# Designing a nanobody against CutA

A histidine sits at the end of a helix in CutA, the divalent-cation tolerance protein of Parashewanella, and the starting nanobody surrounds it with side chains. Beside it lie a second helix and a loop carrying a proline and an aspartate.

Target sequence: MISTDKQLHLLITSVADLDQAKTLAKLLVNSKLAACVQCYPQVSSIYLWKGEICEDQEVILHIKCLKKHMPKLEKLIENHHPYDTPELIALPIDQSSEPYLDWIKTSTQP

Starting nanobody: DVQLQESGGGLVQAGGSLRLSCAASGSVDKFLNMGWWRQAPGKEREFVARISINGVIRLADSVKGRFTISIDSAENTLALQMNRLKPEDTAVYYCFATLGREYWGQGTQVTVSS

Co-folded model of the target and the binder:
């Protein structure tokens, strides 16, 4: 395991179903701004909205990318996400195997 | 491969209306988003309006209250109704759609004279 020096990030967003998730994931990968998108189906999202408990079924997208591409990736998601106010959060990945970090770097040259 | 074709552009006086249409070779119900961007001479392309597969509509602030976006599934078209047009609305209007990649039309010219 090597330090990524905060170069590697995980972006997290969610959509209503697997077909929408795959469509968005392909857009992000085809742009070469994301190296890989993993889709996690069948999550329940529970939250308050206008004073009411809401429960939605969603698909979570885990998006592997480099920090330097995040501004363009954020804009691409903002422009194409099917929600009005989508979840979009980022986590730095502190350590990675060296071959994996190298693969992400070679895979994300837009 | 998806093809998008705009129509309905033209010359109109300020305060007038135009309706743009975008015909798609794929089903309009399958796109994650469809919408409109525009580009005035010497300026960058800017967002105008979009409608998502979930029916969520977003409009640029500069066109809220004047423009309406809609999908006609029976005609398989996307429409932009533009009312109370201003000279600053003069631009080439591009239809776009998202289905695993971005698809763009060729553009249609809208010119608003004072």

That histidine is the target's His80. Numbering runs sequentially along each chain and follows no antibody scheme. Each candidate mutates the nanobody and is compared with the reference, the best design so far. All structures and effects here are a model's predictions, plausible but untested by experiment.

1. Asparagine 54 to glutamine lengthens a CDR2 side chain that hydrogen-bonds to the target's Gln20. The mutation is computed to be unfavorable. The model cannot place the nanobody reliably, perhaps because the longer amide fits poorly here.

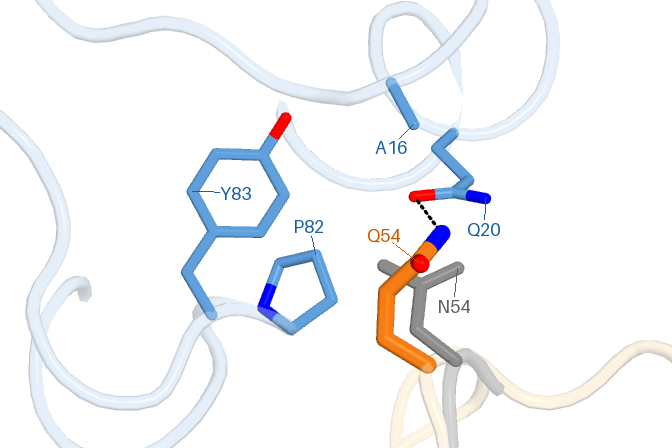
Asparagine 54 to glutamine near target Gln20 and Pro82, with the old side chain gray, the new one orange and target residues blue. Throughout, dashed lines are the polar contacts of just the one model drawn; the text goes by what most predictions agree on, which may be fewer bonds.

2. Serine 52 to histidine comes with threonine 98 to serine. Ser52, in CDR2, touches target Pro82 and hydrogen-bonds to its backbone; Thr98, in CDR3, touches target Leu27 and His80 and hydrogen-bonds to the latter. The pair is predicted to diminish binding. No dependable complex emerges, and either the added ring or the lost methyl could be responsible.

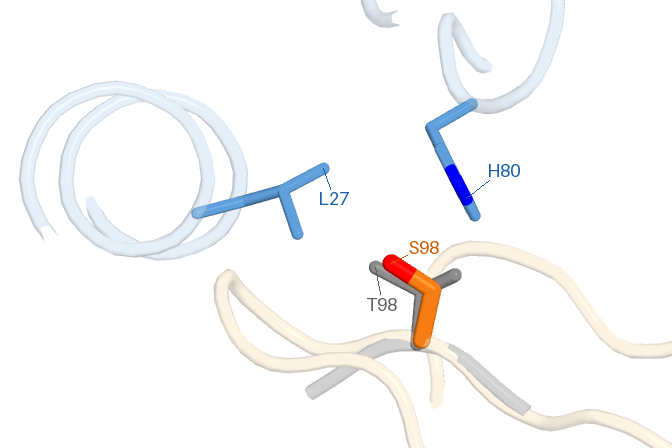
Threonine 98 to serine, overlaid on the reference pose, with target Leu27 and His80.

3. Glycine 100 to leucine adds a side chain in CDR3, where the backbone hydrogen-bonds to the target's Leu27 and Asn30. This is computed to be unfavorable. The binding mode becomes uncertain, leaving no contacts to explain why.

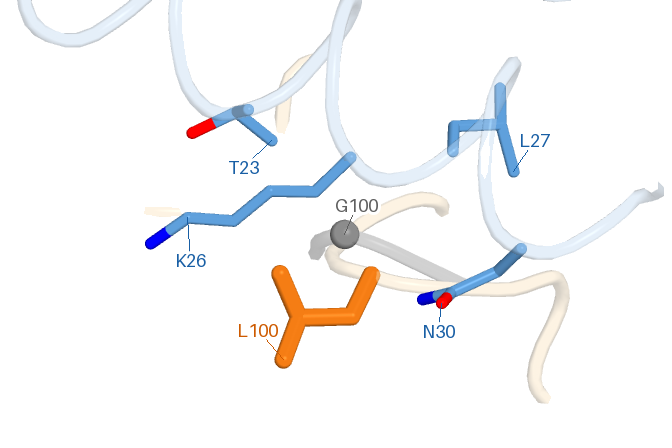
Glycine 100 to leucine beside target Lys26, Leu27 and Asn30.

4. Arginine 101 to tyrosine replaces a CDR3 residue that only grazes target Leu27 and Asn30. The swap is predicted to boost binding, and it becomes the reference. Tyr101 rests against Asn30, although the nanobody's Thr98 loses touch with Leu27. A flat ring probably covers the amide better than a flexible, charged chain does.

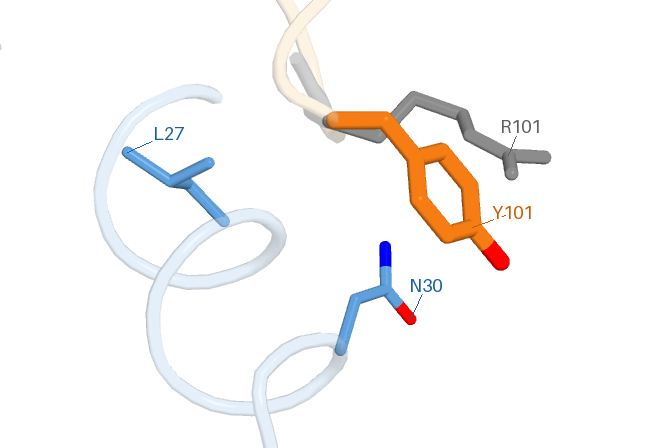
Arginine 101 to tyrosine with target Leu27 and Asn30.

5. This candidate combines leucine 32 to alanine, asparagine 54 to aspartate, threonine 98 to glutamate and tyrosine 101 to leucine. Leu32, in CDR1, nestles among target Gln20, Thr23, Leu24 and Pro82, while the others contact Gln20, His80 and Asn30, respectively. The set is computed to be strongly unfavorable, with no trustworthy pose. It strips away nonpolar surface and adds negative charge, but no single mutation can be blamed.

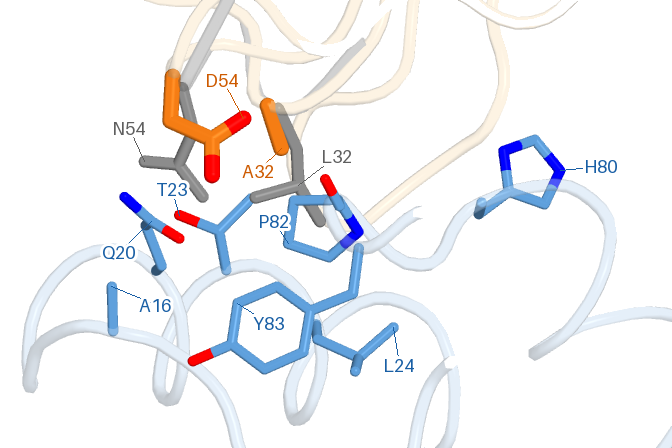
Leucine 32 to alanine and asparagine 54 to aspartate, overlaid on the reference pose, with target Gln20, Thr23, Leu24 and Pro82.

6. Serine 52 to tyrosine alters the small residue that touches and hydrogen-bonds to target Pro82. It is predicted to diminish binding sharply. The model finds no convincing arrangement, which suggests that a rigid ring has too little room against the target's loop.

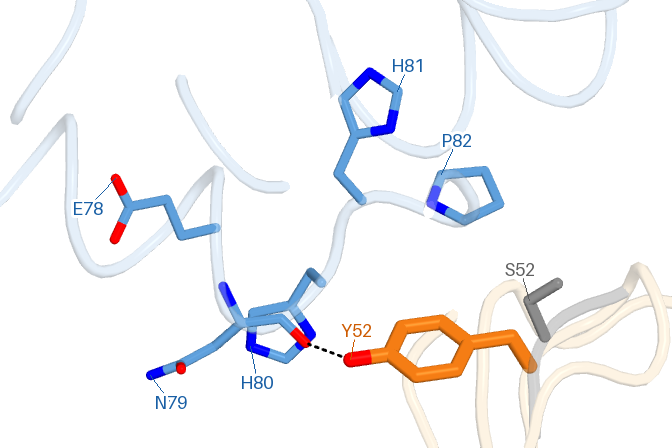
Serine 52 to tyrosine alongside the target stretch from Glu78 to Pro82.

7. Asparagine 33 to valine is paired with glycine 100 to tryptophan. Asn33, in CDR1, touches target His80 and hydrogen-bonds to its backbone; the Gly100 backbone bonds to target Asn30. Together they are computed to be favorable, and both carry forward. Val33 keeps the His80 contact without the hydrogen bond, Trp100 lies against target Lys26 while retaining the Asn30 bond, and the nanobody's Arg50 gains a bond to the target's Tyr83 backbone. Added nonpolar contact may help, but the credit cannot be divided.

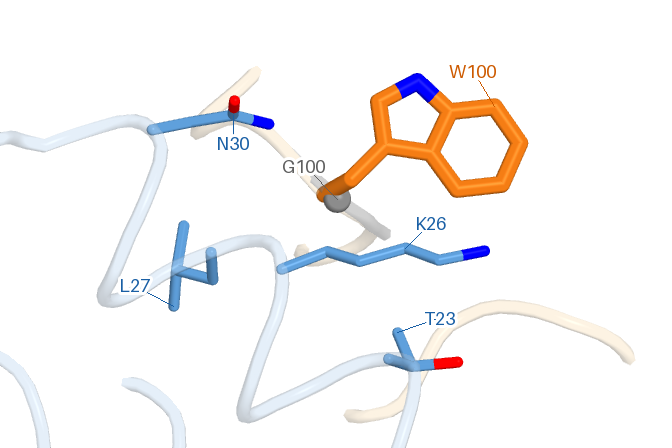
Glycine 100 to tryptophan with target Thr23, Lys26, Leu27 and Asn30.

8. Next come leucine 32 to histidine and threonine 98 to histidine. Leu32 sits against target Gln20, Thr23 and Leu24, and Thr98 touches and hydrogen-bonds to His80. The prediction is greatly diminished binding, without a settled pose. Polar rings may suit these close-fitting spots poorly, though either alone could account for the loss.

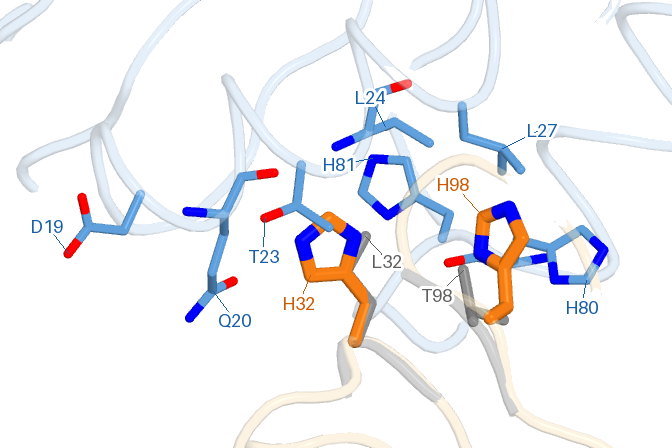
Histidines at positions 32 and 98, overlaid on the reference pose, with target Thr23, Leu24, Leu27 and His80.

9. In CDR2, isoleucine 53 to lysine and valine 56 to isoleucine change residues touching target Gln20 and Asp84, respectively. In CDR3, phenylalanine 96 to tyrosine and glutamate 102 to isoleucine change neighbors of target His80; Glu102 hydrogen-bonds to it and also touches Leu76. The combination is predicted to boost binding and becomes the reference. Lys53 only brushes Gln20, Ile56 and Tyr96 keep their predecessors' partners, and Ile102 meets Leu27 and His80. The nanobody's Arg58 adds a bond to the target's Glu78 backbone. Removing a charge from a partly hydrophobic patch is a plausible benefit, but it is not tested alone.

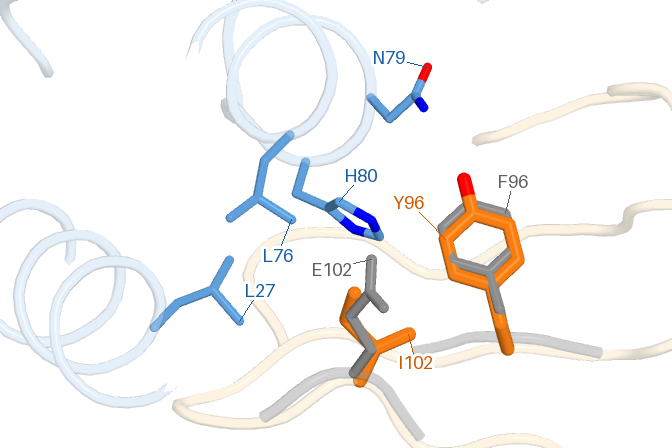
Glutamate 102 to isoleucine and phenylalanine 96 to tyrosine around target Leu27, Leu76, Asn79 and His80.

10. Serine 52 to arginine puts a long, charged chain in place of the serine that touches and bonds to target Pro82. The result is computed to be unfavorable. Arg52 makes a salt bridge with target Asp84 and hydrogen-bonds to the backbone of Glu78, His81 and Tyr83, but the nanobody's Arg50 loses its bonds to Asn79, His81 and Tyr83. The arginines appear to compete for the same loop, so the new contacts come at a price.

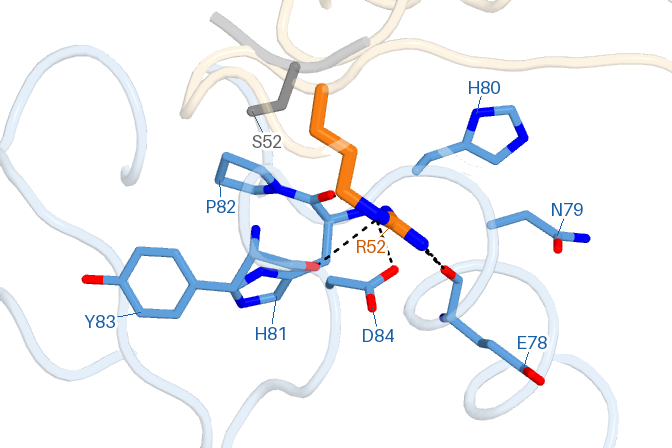
Serine 52 to arginine with the target stretch from Glu78 to Asp84.

11. Arginine 50 to proline removes the CDR2 side chain that hydrogen-bonds to the backbone of target Asn79, His81 and Tyr83. Binding is predicted to diminish. Pro50 makes no lasting contact, Arg58 loses its bond to the Asp84 backbone, and Tyr96 leaves His80. The nanobody's Lys30 gains a salt bridge with target Asp19, and its Phe47 reaches Asn79 and His80, but these evidently do not replace an arginine's hold on backbone carbonyls.

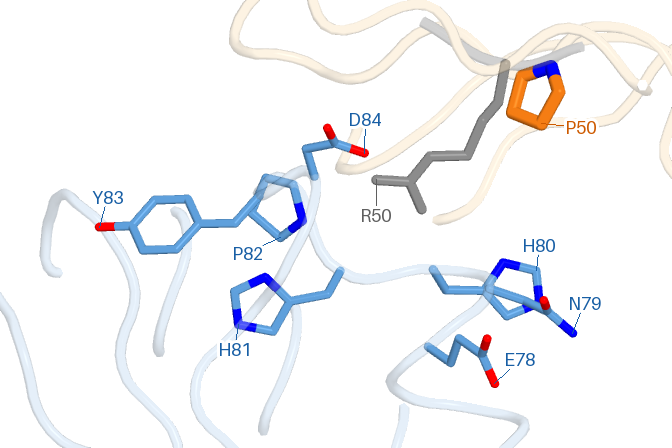
Arginine 50 to proline facing target Asn79, His81, Tyr83 and Asp84.

12. Asparagine 54 to alanine trims the residue that hydrogen-bonds to target Gln20. This mutation is computed to be favorable and joins the reference. Ala54 has no persistent target contact, and Ser52 loses its bond to Pro82. However, the nanobody's Lys30 now touches target Asp19, forms a salt bridge with it, and bonds through its own backbone to Thr23. A smaller residue may let CDR1 settle closer to that helix, which would also fit the poor result with glutamine.

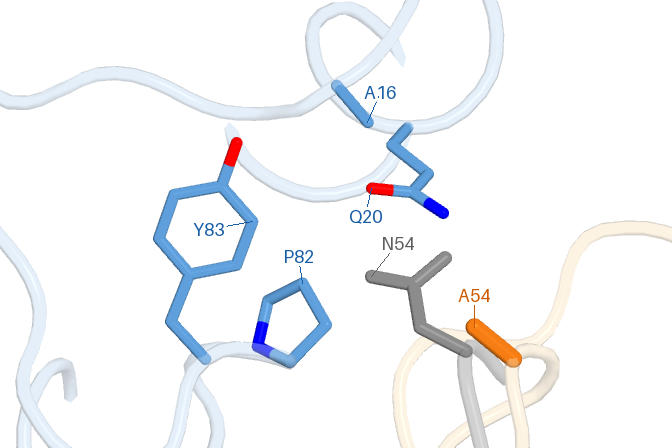
Asparagine 54 to alanine near target Ala16, Gln20 and Pro82.

13. Arginine 50 to tyrosine offers a ring and a hydroxyl where arginine bonds to the target backbone at Asn79, His81 and Tyr83. The model computes this to be highly unfavorable and cannot dock the nanobody with confidence. Like proline, tyrosine presumably cannot match arginine's spread of hydrogen-bond donors.

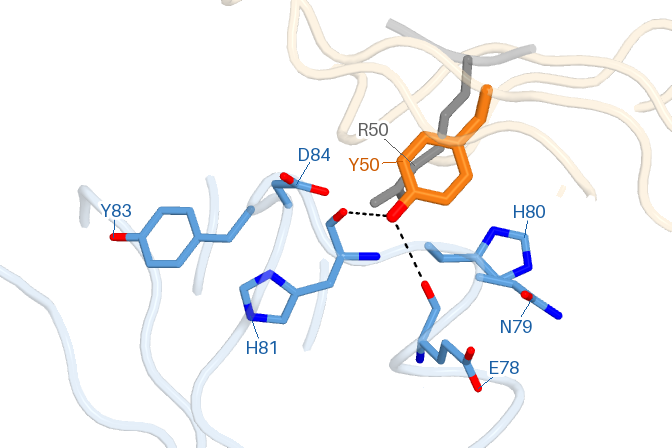
Arginine 50 to tyrosine with target Asn79, His81 and Tyr83.

14. Tryptophan 100 to glutamine exchanges the residue that lies against target Lys26 and bonds through its backbone to Asn30. Predicted binding is essentially unchanged, so the reference keeps tryptophan. Gln100 preserves both interactions, implying that the ring is dispensable. Why leucine fared poorly here, in an earlier background, remains unexplained.

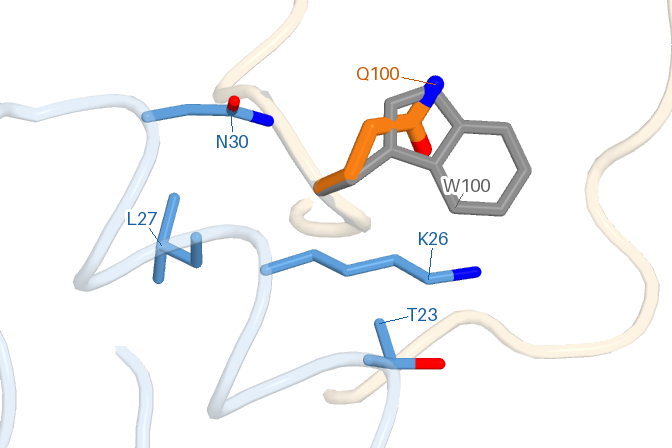
Tryptophan 100 to glutamine beside target Lys26 and Asn30.

15. Tyrosine 96 to arginine replaces a ring resting against target His80. This is predicted to diminish binding substantially. Arg96 merely skims Asn79 and His80, and the nanobody's Lys30 loses its hold on Asp19 and Thr23. Ser52 regains its Pro82 bond, while Lys53 and Leu99 meet target Gln20 and Thr23, respectively. The interface seems to shift once the histidine loses its aromatic partner.

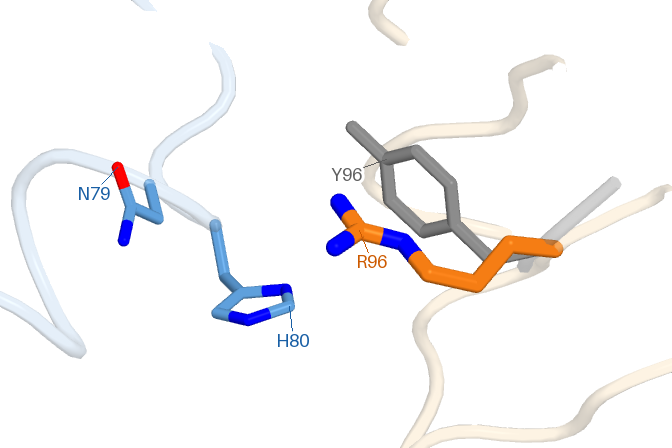
Tyrosine 96 to arginine with target Asn79 and His80.

16. Leucine 32 to serine shortens the side chain lodged among target Gln20, Thr23, Leu24 and Pro82. The change is computed to be very unfavorable, and no reliable complex forms. Leucine probably acts as a hydrophobic plug between helix and loop, consistent with the losses in the candidates carrying alanine or histidine here.

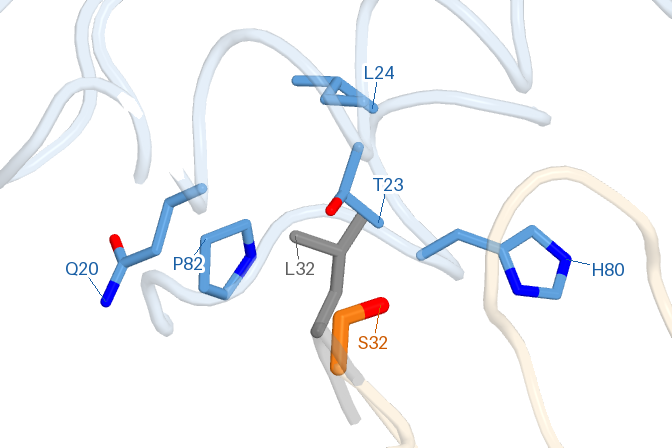
Leucine 32 to serine among target Gln20, Thr23, Leu24 and Pro82.

17. Arginine 58 to asparagine accompanies tyrosine 96 to histidine. Arg58, in CDR2, forms a salt bridge with target Asp84 and bonds to the backbone of Glu78 and Asp84; Tyr96 touches His80. A large drop in binding is predicted, and the pose is unresolved. Asparagine lacks arginine's reach and charge, but the smaller, more polar ring at 96 may share the blame.

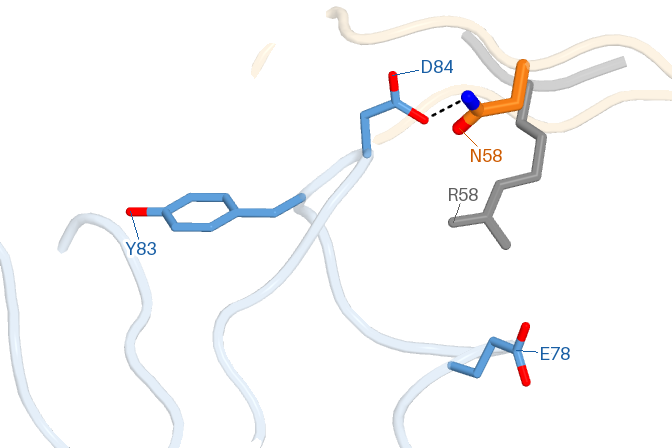
Arginine 58 to asparagine with target Glu78, Tyr83 and Asp84.

18. Tyrosine 96 to phenylalanine removes the hydroxyl from the ring beside target His80. The effect is computed to be about neutral, and the reference stands. Phe96 keeps that contact, and the nanobody's framework Trp37 reaches target Asn79, while its Lys30 retains only the Asp19 salt bridge. The ring appears to matter more than the hydroxyl.

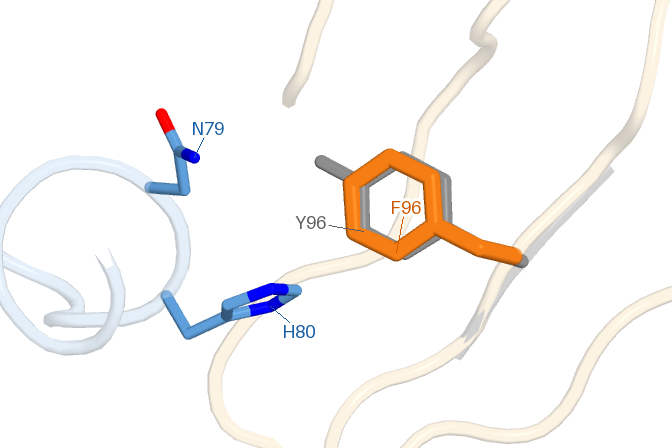
Tyrosine 96 to phenylalanine with target Asn79 and His80.

The best design is candidate 12, which has a confidently modelled interface and is predicted to bind far better than the start. It carries Val33, Lys53, Ala54, Ile56, Tyr96, Trp100, Tyr101 and Ile102.

Final nanobody: DVQLQESGGGLVQAGGSLRLSCAASGSVDKFLVMGWWRQAPGKEREFVARISKAGIIRLADSVKGRFTISIDSAENTLALQMNRLKPEDTAVYYCYATLWYIYWGQGTQVTVSS

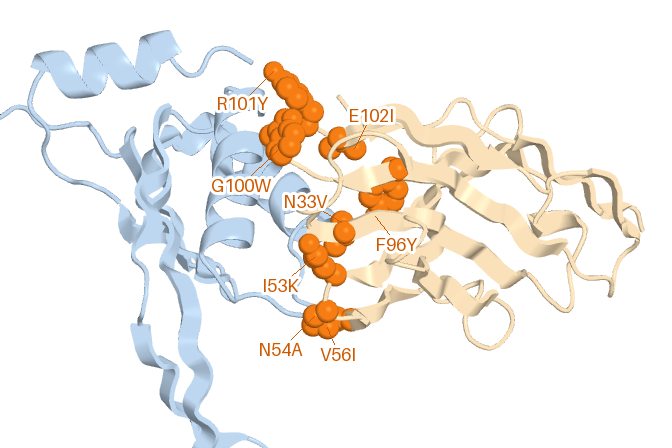
The final complex, with the target pale blue, the nanobody pale orange and side chains that differ from the start as orange spheres.

For this target, the predictions favor a largely nonpolar collar around His80: tyrosine or phenylalanine at nanobody position 96, with Val33, Ile102 and a hydrogen-bonding Thr98, though those last positions were changed only in combinations. They favor leucine at 32, between the target's Leu24 and Pro82. Along the target's Glu78 to Asp84 stretch, they favor arginine at 50 for the backbone and, less conclusively, arginine at 58 for the acid.

On the neighboring helix, the favored arrangement puts the nanobody's Tyr101 against Asn30 and its Lys30 near Asp19, with either tryptophan or glutamine at 100. Nanobody positions 52 and 54 do best small, as serine and alanine. The changes to avoid, by these predictions, are bulk at 52, a small polar residue at 32, arginine at 96, and anything that costs Arg50 its hold on the target's backbone.